Side-chain edits to a nanobody against an Asp23/Gls24 family protein

The site posed a mixed chemical problem: a strand with backbone groups available for pairing, several glutamates, the end of a helix, and a patch of methionine, proline and tyrosine side chains. A binder had to cover the nonpolar surface while satisfying the polar groups around it. The target was an Asp23/Gls24 family envelope stress response protein from a Candidatus Acetothermia bacterium. All structures and binding effects here were model predictions, and experiments might show otherwise.

Target sequence: MAEARVEVQLPFGRLVLRPEVLAAIVGKTVDQIEGVKLWHPKGFMGVLGGESGVELDFPEPGVISVNVKIAVMYGYPVHEVAQGVQQAVREALEGFAGVRAKEVNVYVQEVFLPELELEGGEDAAE

Starting nanobody (VHH): QVQLVETGGGLVQAGGSLRLSCAASGNISSLFEVGWYRQAPGKQRELVAAIFSTGNINYADSVQGRFTISRDNAKNAVYLQMNSLTPEDTAVYFCNALKRKPGSKFKHYQYWGQGTQVTVSS

Backbone model:
């Protein structure tokens, strides 16, 4: 049975990471990218700390495969944004967790509009 | 607060051309989107063309190939070149801009100009 955790070698032992930590790194990374957000099914609240738009697979020790679902804000070039997400997620996993990312698959689930307000604190309709 | 002023409207014969200008009071390079909407009598306001800070451009299907939007950061203005005009293009044309709300990833302030009349006679 595959383990529910990832192990990475350290000079004096091992680093053991829960899948939830890795999913959080992915979700946080996506959250920092301009024009994109992690996609959630309608009605999902995220207050439970889940990363429903992130799916992880562990093909080998120290190796990870990621599927990430995103939404892209209208006005951003979708394929360039997706490439940026892929690169950022790969770099974050390798840099923060020391794992090797075999693949990072980006699924664009929707395009959404900017949220509009009138200056002065009132929301404006499009 | 961003103020937008449209110029270049007027009366033109079918098949003719007009160039609309939208001048902004602030730095146009700080705007996420600048675009043109139009409203014909008895109709809802509709998008004509928009240019985004990303460099992306969007045109309504009805104007694709005839209208060209461009941005000139040095002149702090956005232009709409309208060619091959038809009476169906008759409308008040409004400049529109979105400015990202400071500290927000997705919220934007929206601004409108006063509009300029374009009338295309047959």
């Amino acid at each position: 049975m595959a383990e529910a955790r990832v192990e990475v070698q350290l000079p004096f032992g091992r680093l053991v990471l829960r899948p939830e930590v890795l999913a959080a790194i992915v979700g946080k990374t996506v959250d920092q990218i301009e024009g994109v957000k992690l996609w959630h099914p309608k009605g999902f609240m995220g207050v439970l700390g889940g990363e429903s738009g992130v799916e992880l697979d562990f093909p080998e020790p120290g190796v990870i495969s990621v599927n990430v679902k995103i939404a892209v804000m209208y006005g951003y070039p979708v394929h360039e944004v997706a490439q940026g997400v892929q690169q950022a997620v790969r770099e974050a996993l390798e840099g923060f967790a020391g794992v090797r990312a075999k693949e990072v698959n980006v699924y664009v689930q929707e395009v959404f509009l900017p949220e509009l307000e009138l200056e002065g604190g009132e929301d404006a309709a499009e | 607060q961003v103020q937008l002023v449209e110029t270049g409207g007027g009366l033109v014969q079918a098949g003719g051309s007009l160039r609309l200008s939208c001048a902004a009071s602030g730095n146009i390079s700080s705007l996420f989107e600048v675009g043109w909407y139009r409203q014909a009598p008895g109709k809802q306001r509709e998008l004509v063309a928009a240019i985004f800070s990303t460099g992306n451009i969007n045109y309504a299907d009805s104007v694709q190939g005839r209208f060209t939007i461009s941005r000139d950061n040095a002149k702090n203005a956005v232009y709409l070149q309208m060619n091959s005009l038809t009476p169906e293009d008759t409308a008040v044309y409004f400049c529109n801009a979105l400015k990202r709300k400071p500290g927000s990833k997705f919220k934007h302030y929206q601004y409108w100009g006063q509009g300029t009349q374009v009338t295309v006679s047959s």

Residues were numbered sequentially along each chain, not by an antibody scheme. In the starting model, the binder's CDR3 paired backbone to backbone with target E115 and E117, while CDR1 and CDR2 covered the target stretch from M73 to P77. Each variant was made from the working design, the best one at that point.

According to the structural model, H108→F in CDR3 increased binding to the target. Both residues lay against target M73 and P114 and made backbone hydrogen bonds with target E115 and E117. With the partners unchanged, the likely explanation was that a nonpolar ring suited methionine and proline better than a polar imidazole did. The edit was carried forward.

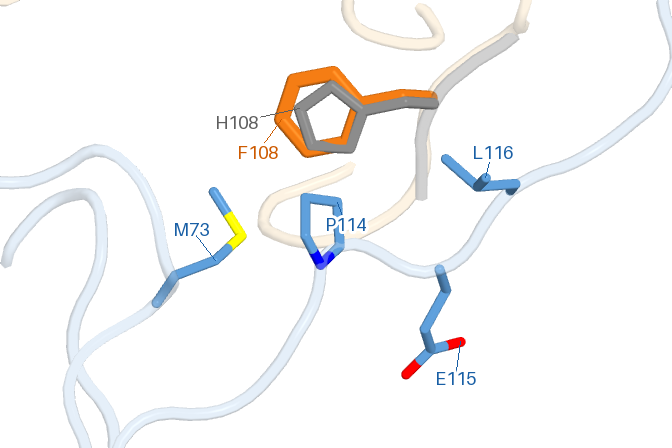
H108→F beside target M73, P114, E115 and L116, with the old side chain gray, the new one orange and target residues blue. The close-ups each come from a single predicted structure, whose polar contacts are dashed; the text counts only contacts that most of the models share.

In this model, K105→F in CDR3 appeared to leave the binder far worse at binding. The lysine had donated hydrogen bonds to the backbone of target D31, I33 and V36, around the helix end. Phenylalanine rested on target Q32 and I33 but had nothing to offer their neighborhood's carbonyl oxygens, which probably explained the loss. The working design kept K105.

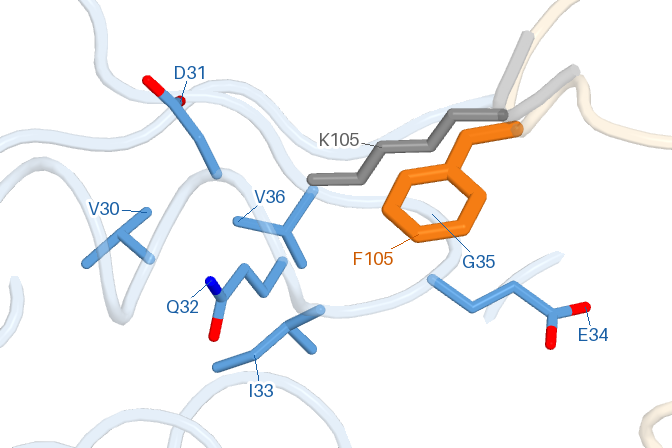
K105→F with the target segment from V30 to V36.

Predicted affinity went up for the variant combining N58→D in CDR2 with Q110→E in CDR3. Aspartate kept the hydrogen bond and packing with target Y74. Glutamate kept the backbone pairing with target E117 and added contact with target L116, while binder N56 settled against target P77. The contacts did not clearly explain why two more acids would help, and neither edit could be credited alone. Both entered the working design.

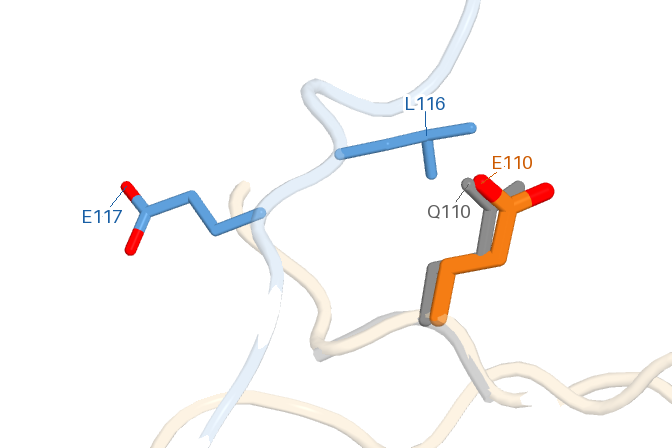
Q110→E next to target L116 and E117.

According to the model, F32→L in CDR1 together with F108→I in CDR3 sharply decreased binding. F32 had touched target M73 and Y76, and F108 had touched target M73 and P114. The variant could not be placed reliably, so its contacts were unknown. Smaller, branched side chains may have failed to replace the flat rings around the methionine. Both phenylalanines stayed.

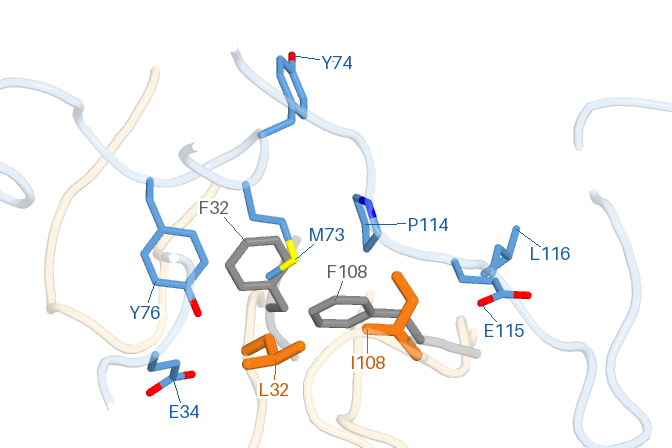
F32→L and F108→I near target M73, Y74, Y76 and P114.

The CDR3 edits K101→R and K105→V appeared to leave the modelled binder much worse at binding. K101 had formed a salt bridge with target E117, and K105 had bonded to the backbone at the helix end. No dependable binding geometry emerged. Arginine retained a positive charge whereas valine could not replace the amine, so position 105 was the likelier cause, in line with K105→F. Neither edit was kept.

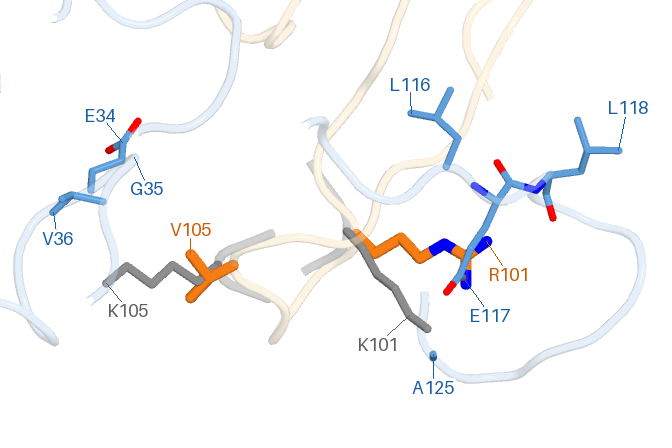
K101→R and K105→V, laid onto the earlier design's pose, near target E34, G35, V36 and E117.

Predicted affinity for the reversion F108→H fell steeply. Histidine still met target M73 and P114 and kept the backbone pairing, although binder R100 lost a hydrogen bond to target Y76. This repeated the preference for phenylalanine in a design that now carried D58 and E110, again suggesting that a polar ring fitted poorly here. F108 remained.

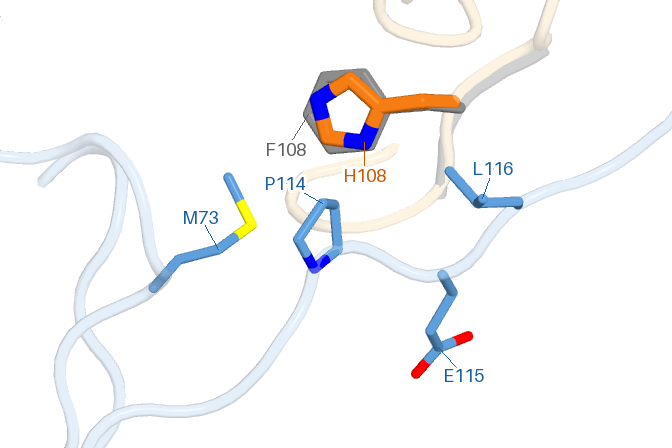
F108→H beside target M73, P114, E115 and L116.

According to the structural model, E33→M in CDR1 with L98→W in CDR3 increased binding. Binder position 33 had no lasting contact with the target before or after. L98 had reached only target L116 in the working design, whereas tryptophan spanned target Y74, P114 and L116. Binder F32, K101 and F106 also gained packing, on target G75, E117 and G35 respectively. The broad indole plausibly joined two parts of the site, though an indirect contribution from methionine could not be excluded. Both edits were carried forward.

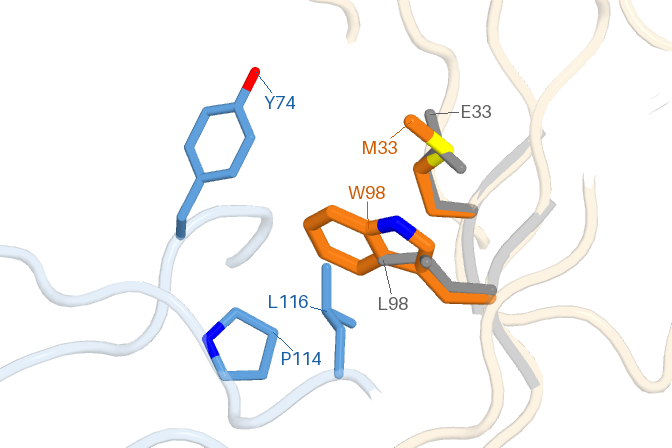
L98→W and E33→M with target Y74, P114 and L116.

In this model, F32→H in CDR1 with Y109→R in CDR3 left the binder worse at binding. F32 had covered target M73, G75 and Y76, but histidine retained only Y76. Y109 had lain along target E117 and E119, while arginine merely grazed target E117 and D123 despite its complementary charge. Binder Y111 lost its hydrogen bond to target E119, although binder E110 gained a backbone bond there. Reduced packing at either edited position could have been responsible, and the pair was dropped.

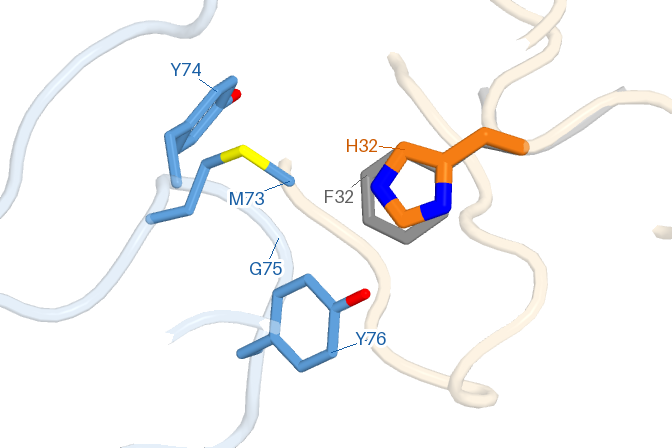
F32→H against target M73, Y74, G75 and Y76.

Predicted affinity for the CDR3 variant E110→V stayed about the same. Valine preserved the backbone bond to target E117 and the contact with target L116, and added packing on target E117 and L118. The position therefore seemed not to require a negative charge, perhaps because its main role lay in the backbone. The working design kept E110.

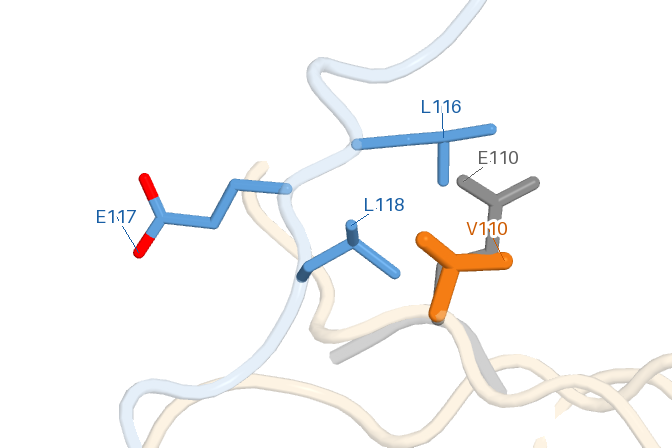
E110→V alongside target L116, E117 and L118.

The model indicated that F52→Y in CDR2 with F108→W in CDR3 greatly decreased binding. F52 had rested on target Y74 and G75, and F108 on target M73 and P114. The variant's placement was too uncertain to read new contacts. Tryptophan may have been too bulky beside the paired strands, or the tyrosine hydroxyl poorly accommodated against the loop. Both edits were discarded.

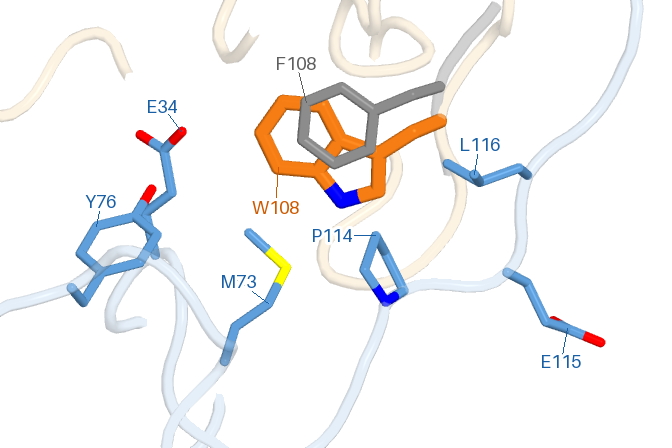
F108→W among target E34, M73, Y76 and P114.

The CDR3 edits R100→A and F106→I appeared in the model to leave a far weaker binder. Arginine had made a salt bridge with target E34 and a hydrogen bond to target Y76, and alanine replaced neither. Isoleucine kept the backbone bond to target E115 and packing on target M73 and F112, but lost the ring's reach to target G35, V36 and K37. Binder K105 also shifted, trading backbone bonds to target V30 and I33 for one to Q32. Either edit could have unsettled this region, and neither was retained.

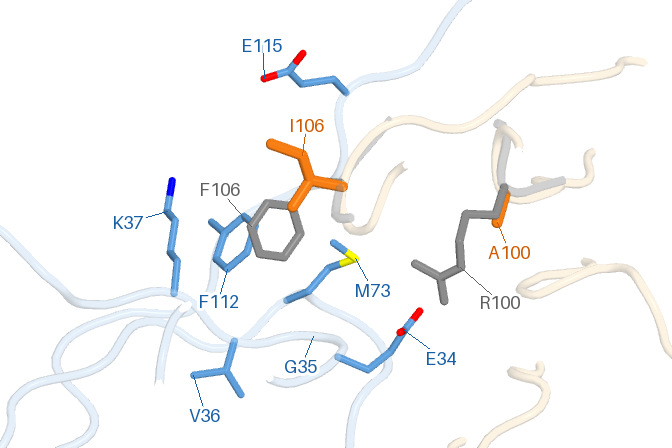
R100→A and F106→I with target E34, G35, V36, K37, M73 and F112.

Predicted affinity dropped sharply for K107→P with E110→R, both in CDR3. K107 had leaned on target E115, and E110 had touched target L116 while pairing with E117. The model found no trustworthy arrangement for the complex. Proline, placed between the backbone-paired binder residues F106 and F108, may have distorted the strand, though the charge reversal could also have mattered. The working design was unchanged.

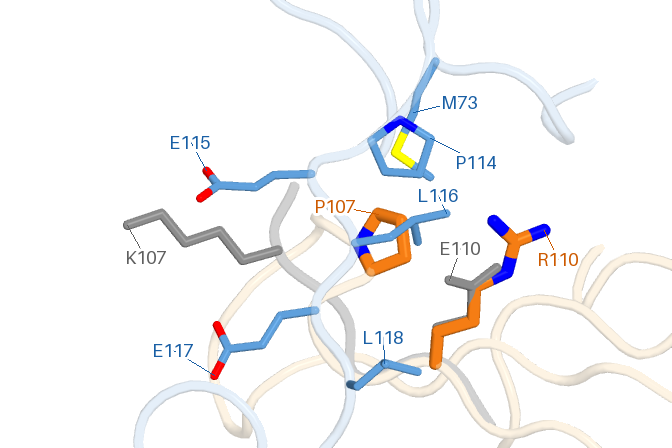
K107→P and E110→R, laid onto the earlier design's pose, along target P114 to L118.

According to the structural model, K101→N in CDR3 decreased binding. Lysine had both packed against target E117 and formed a salt bridge with it, whereas the shorter asparagine offered only a hydrogen bond. Binder K105 also lost its bond to the backbone of target V30. This variant alone could not distinguish lost charge from lost packing. K101 stayed.

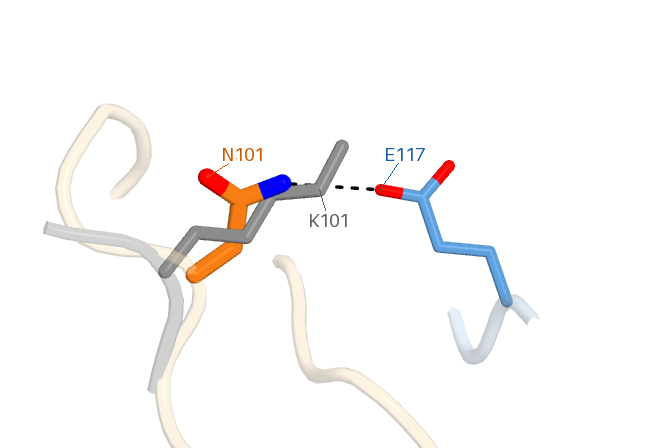
K101→N facing target E117.

In this model, F32→M in CDR1 with F52→Y in CDR2 left the binder much worse at binding. Methionine held on to target Y76 but gave up M73 and G75, while tyrosine kept the contacts with target Y74 and G75. Binder N56 lost packing on target G75, and binder D58 and W98 lost it on target Y74, suggesting a looser fit across the loop. The two edits' effects could not be separated, and both were dropped.

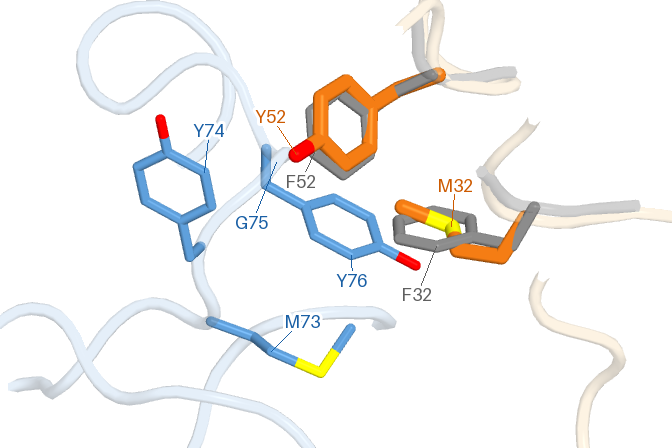
F32→M and F52→Y around target M73, Y74, G75 and Y76.

Predicted affinity for K101→M in CDR3 was essentially unchanged. Methionine lost the salt bridge with target E117 but still lay against that residue. Set beside the asparagine result, this suggested that a long side chain able to pack there mattered more than the charge. The working design retained lysine.

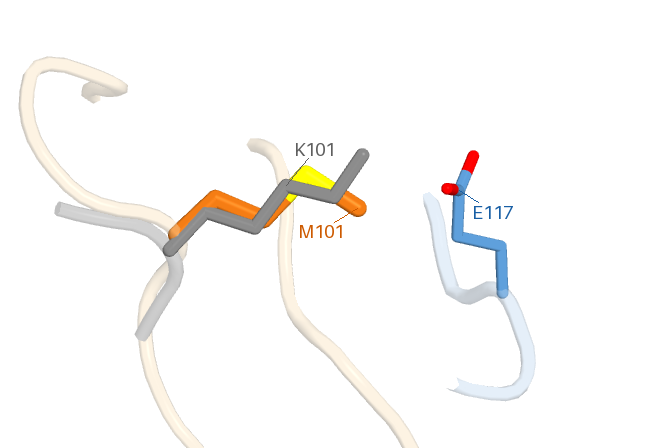
K101→M next to target E117.

According to the model, Y109→L in CDR3 left binding about the same. Leucine touched target E117 but no longer E119. Binder E110 gained a backbone bond with target E119, and binder K101 lost its packing on target E117. These changes may have offset each other, and an aromatic ring seemed dispensable here. The edit was not adopted.

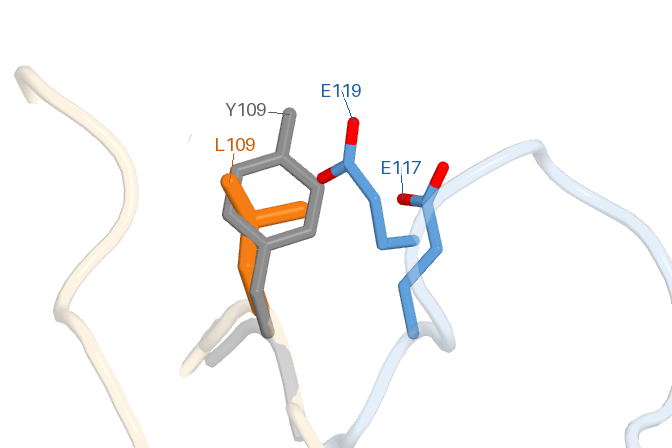
Y109→L beside target E117 and E119.

The best design overall carried E33→M, N58→D, L98→W, H108→F and Q110→E. It was predicted to bind far better than the starting nanobody, with a confidently modelled interface.

Final sequence: QVQLVETGGGLVQAGGSLRLSCAASGNISSLFMVGWYRQAPGKQRELVAAIFSTGNIDYADSVQGRFTISRDNAKNAVYLQMNSLTPEDTAVYFCNAWKRKPGSKFKFYEYWGQGTQVTVSS

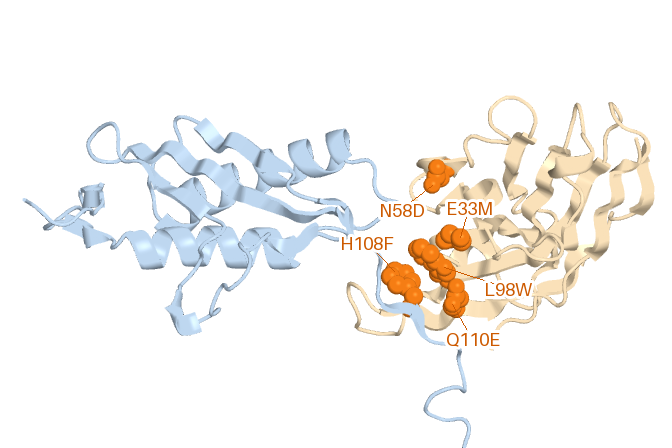
The final complex, with the target pale blue, the binder pale orange and side chains that differ from the start as orange spheres.

The predictions favored a binder whose CDR3 paired with target E115 and E117 through the backbone of positions 106, 108 and 110. Around that strand, they favored phenylalanine over histidine at 108, against target M73 and P114, and lysine at 105 to bond with the backbone at the helix end. Evidence from paired edits, which was less direct, supported phenylalanines at binder positions 32, 52 and 106, tryptophan at 98, aspartate at 58 beside target Y74, and arginine at 100 reaching target E34 and Y76.

Other binder positions had more latitude: lysine or methionine at 101, tyrosine or leucine at 109, and glutamate or valine at 110. The predictions disfavored a hydrophobic residue at 105 and a short amide at 101. They also went against the combinations that replaced F32, changed the size or shape of F106 or F108, added a hydroxyl to F52, or put proline and a reversed charge into the pairing strand.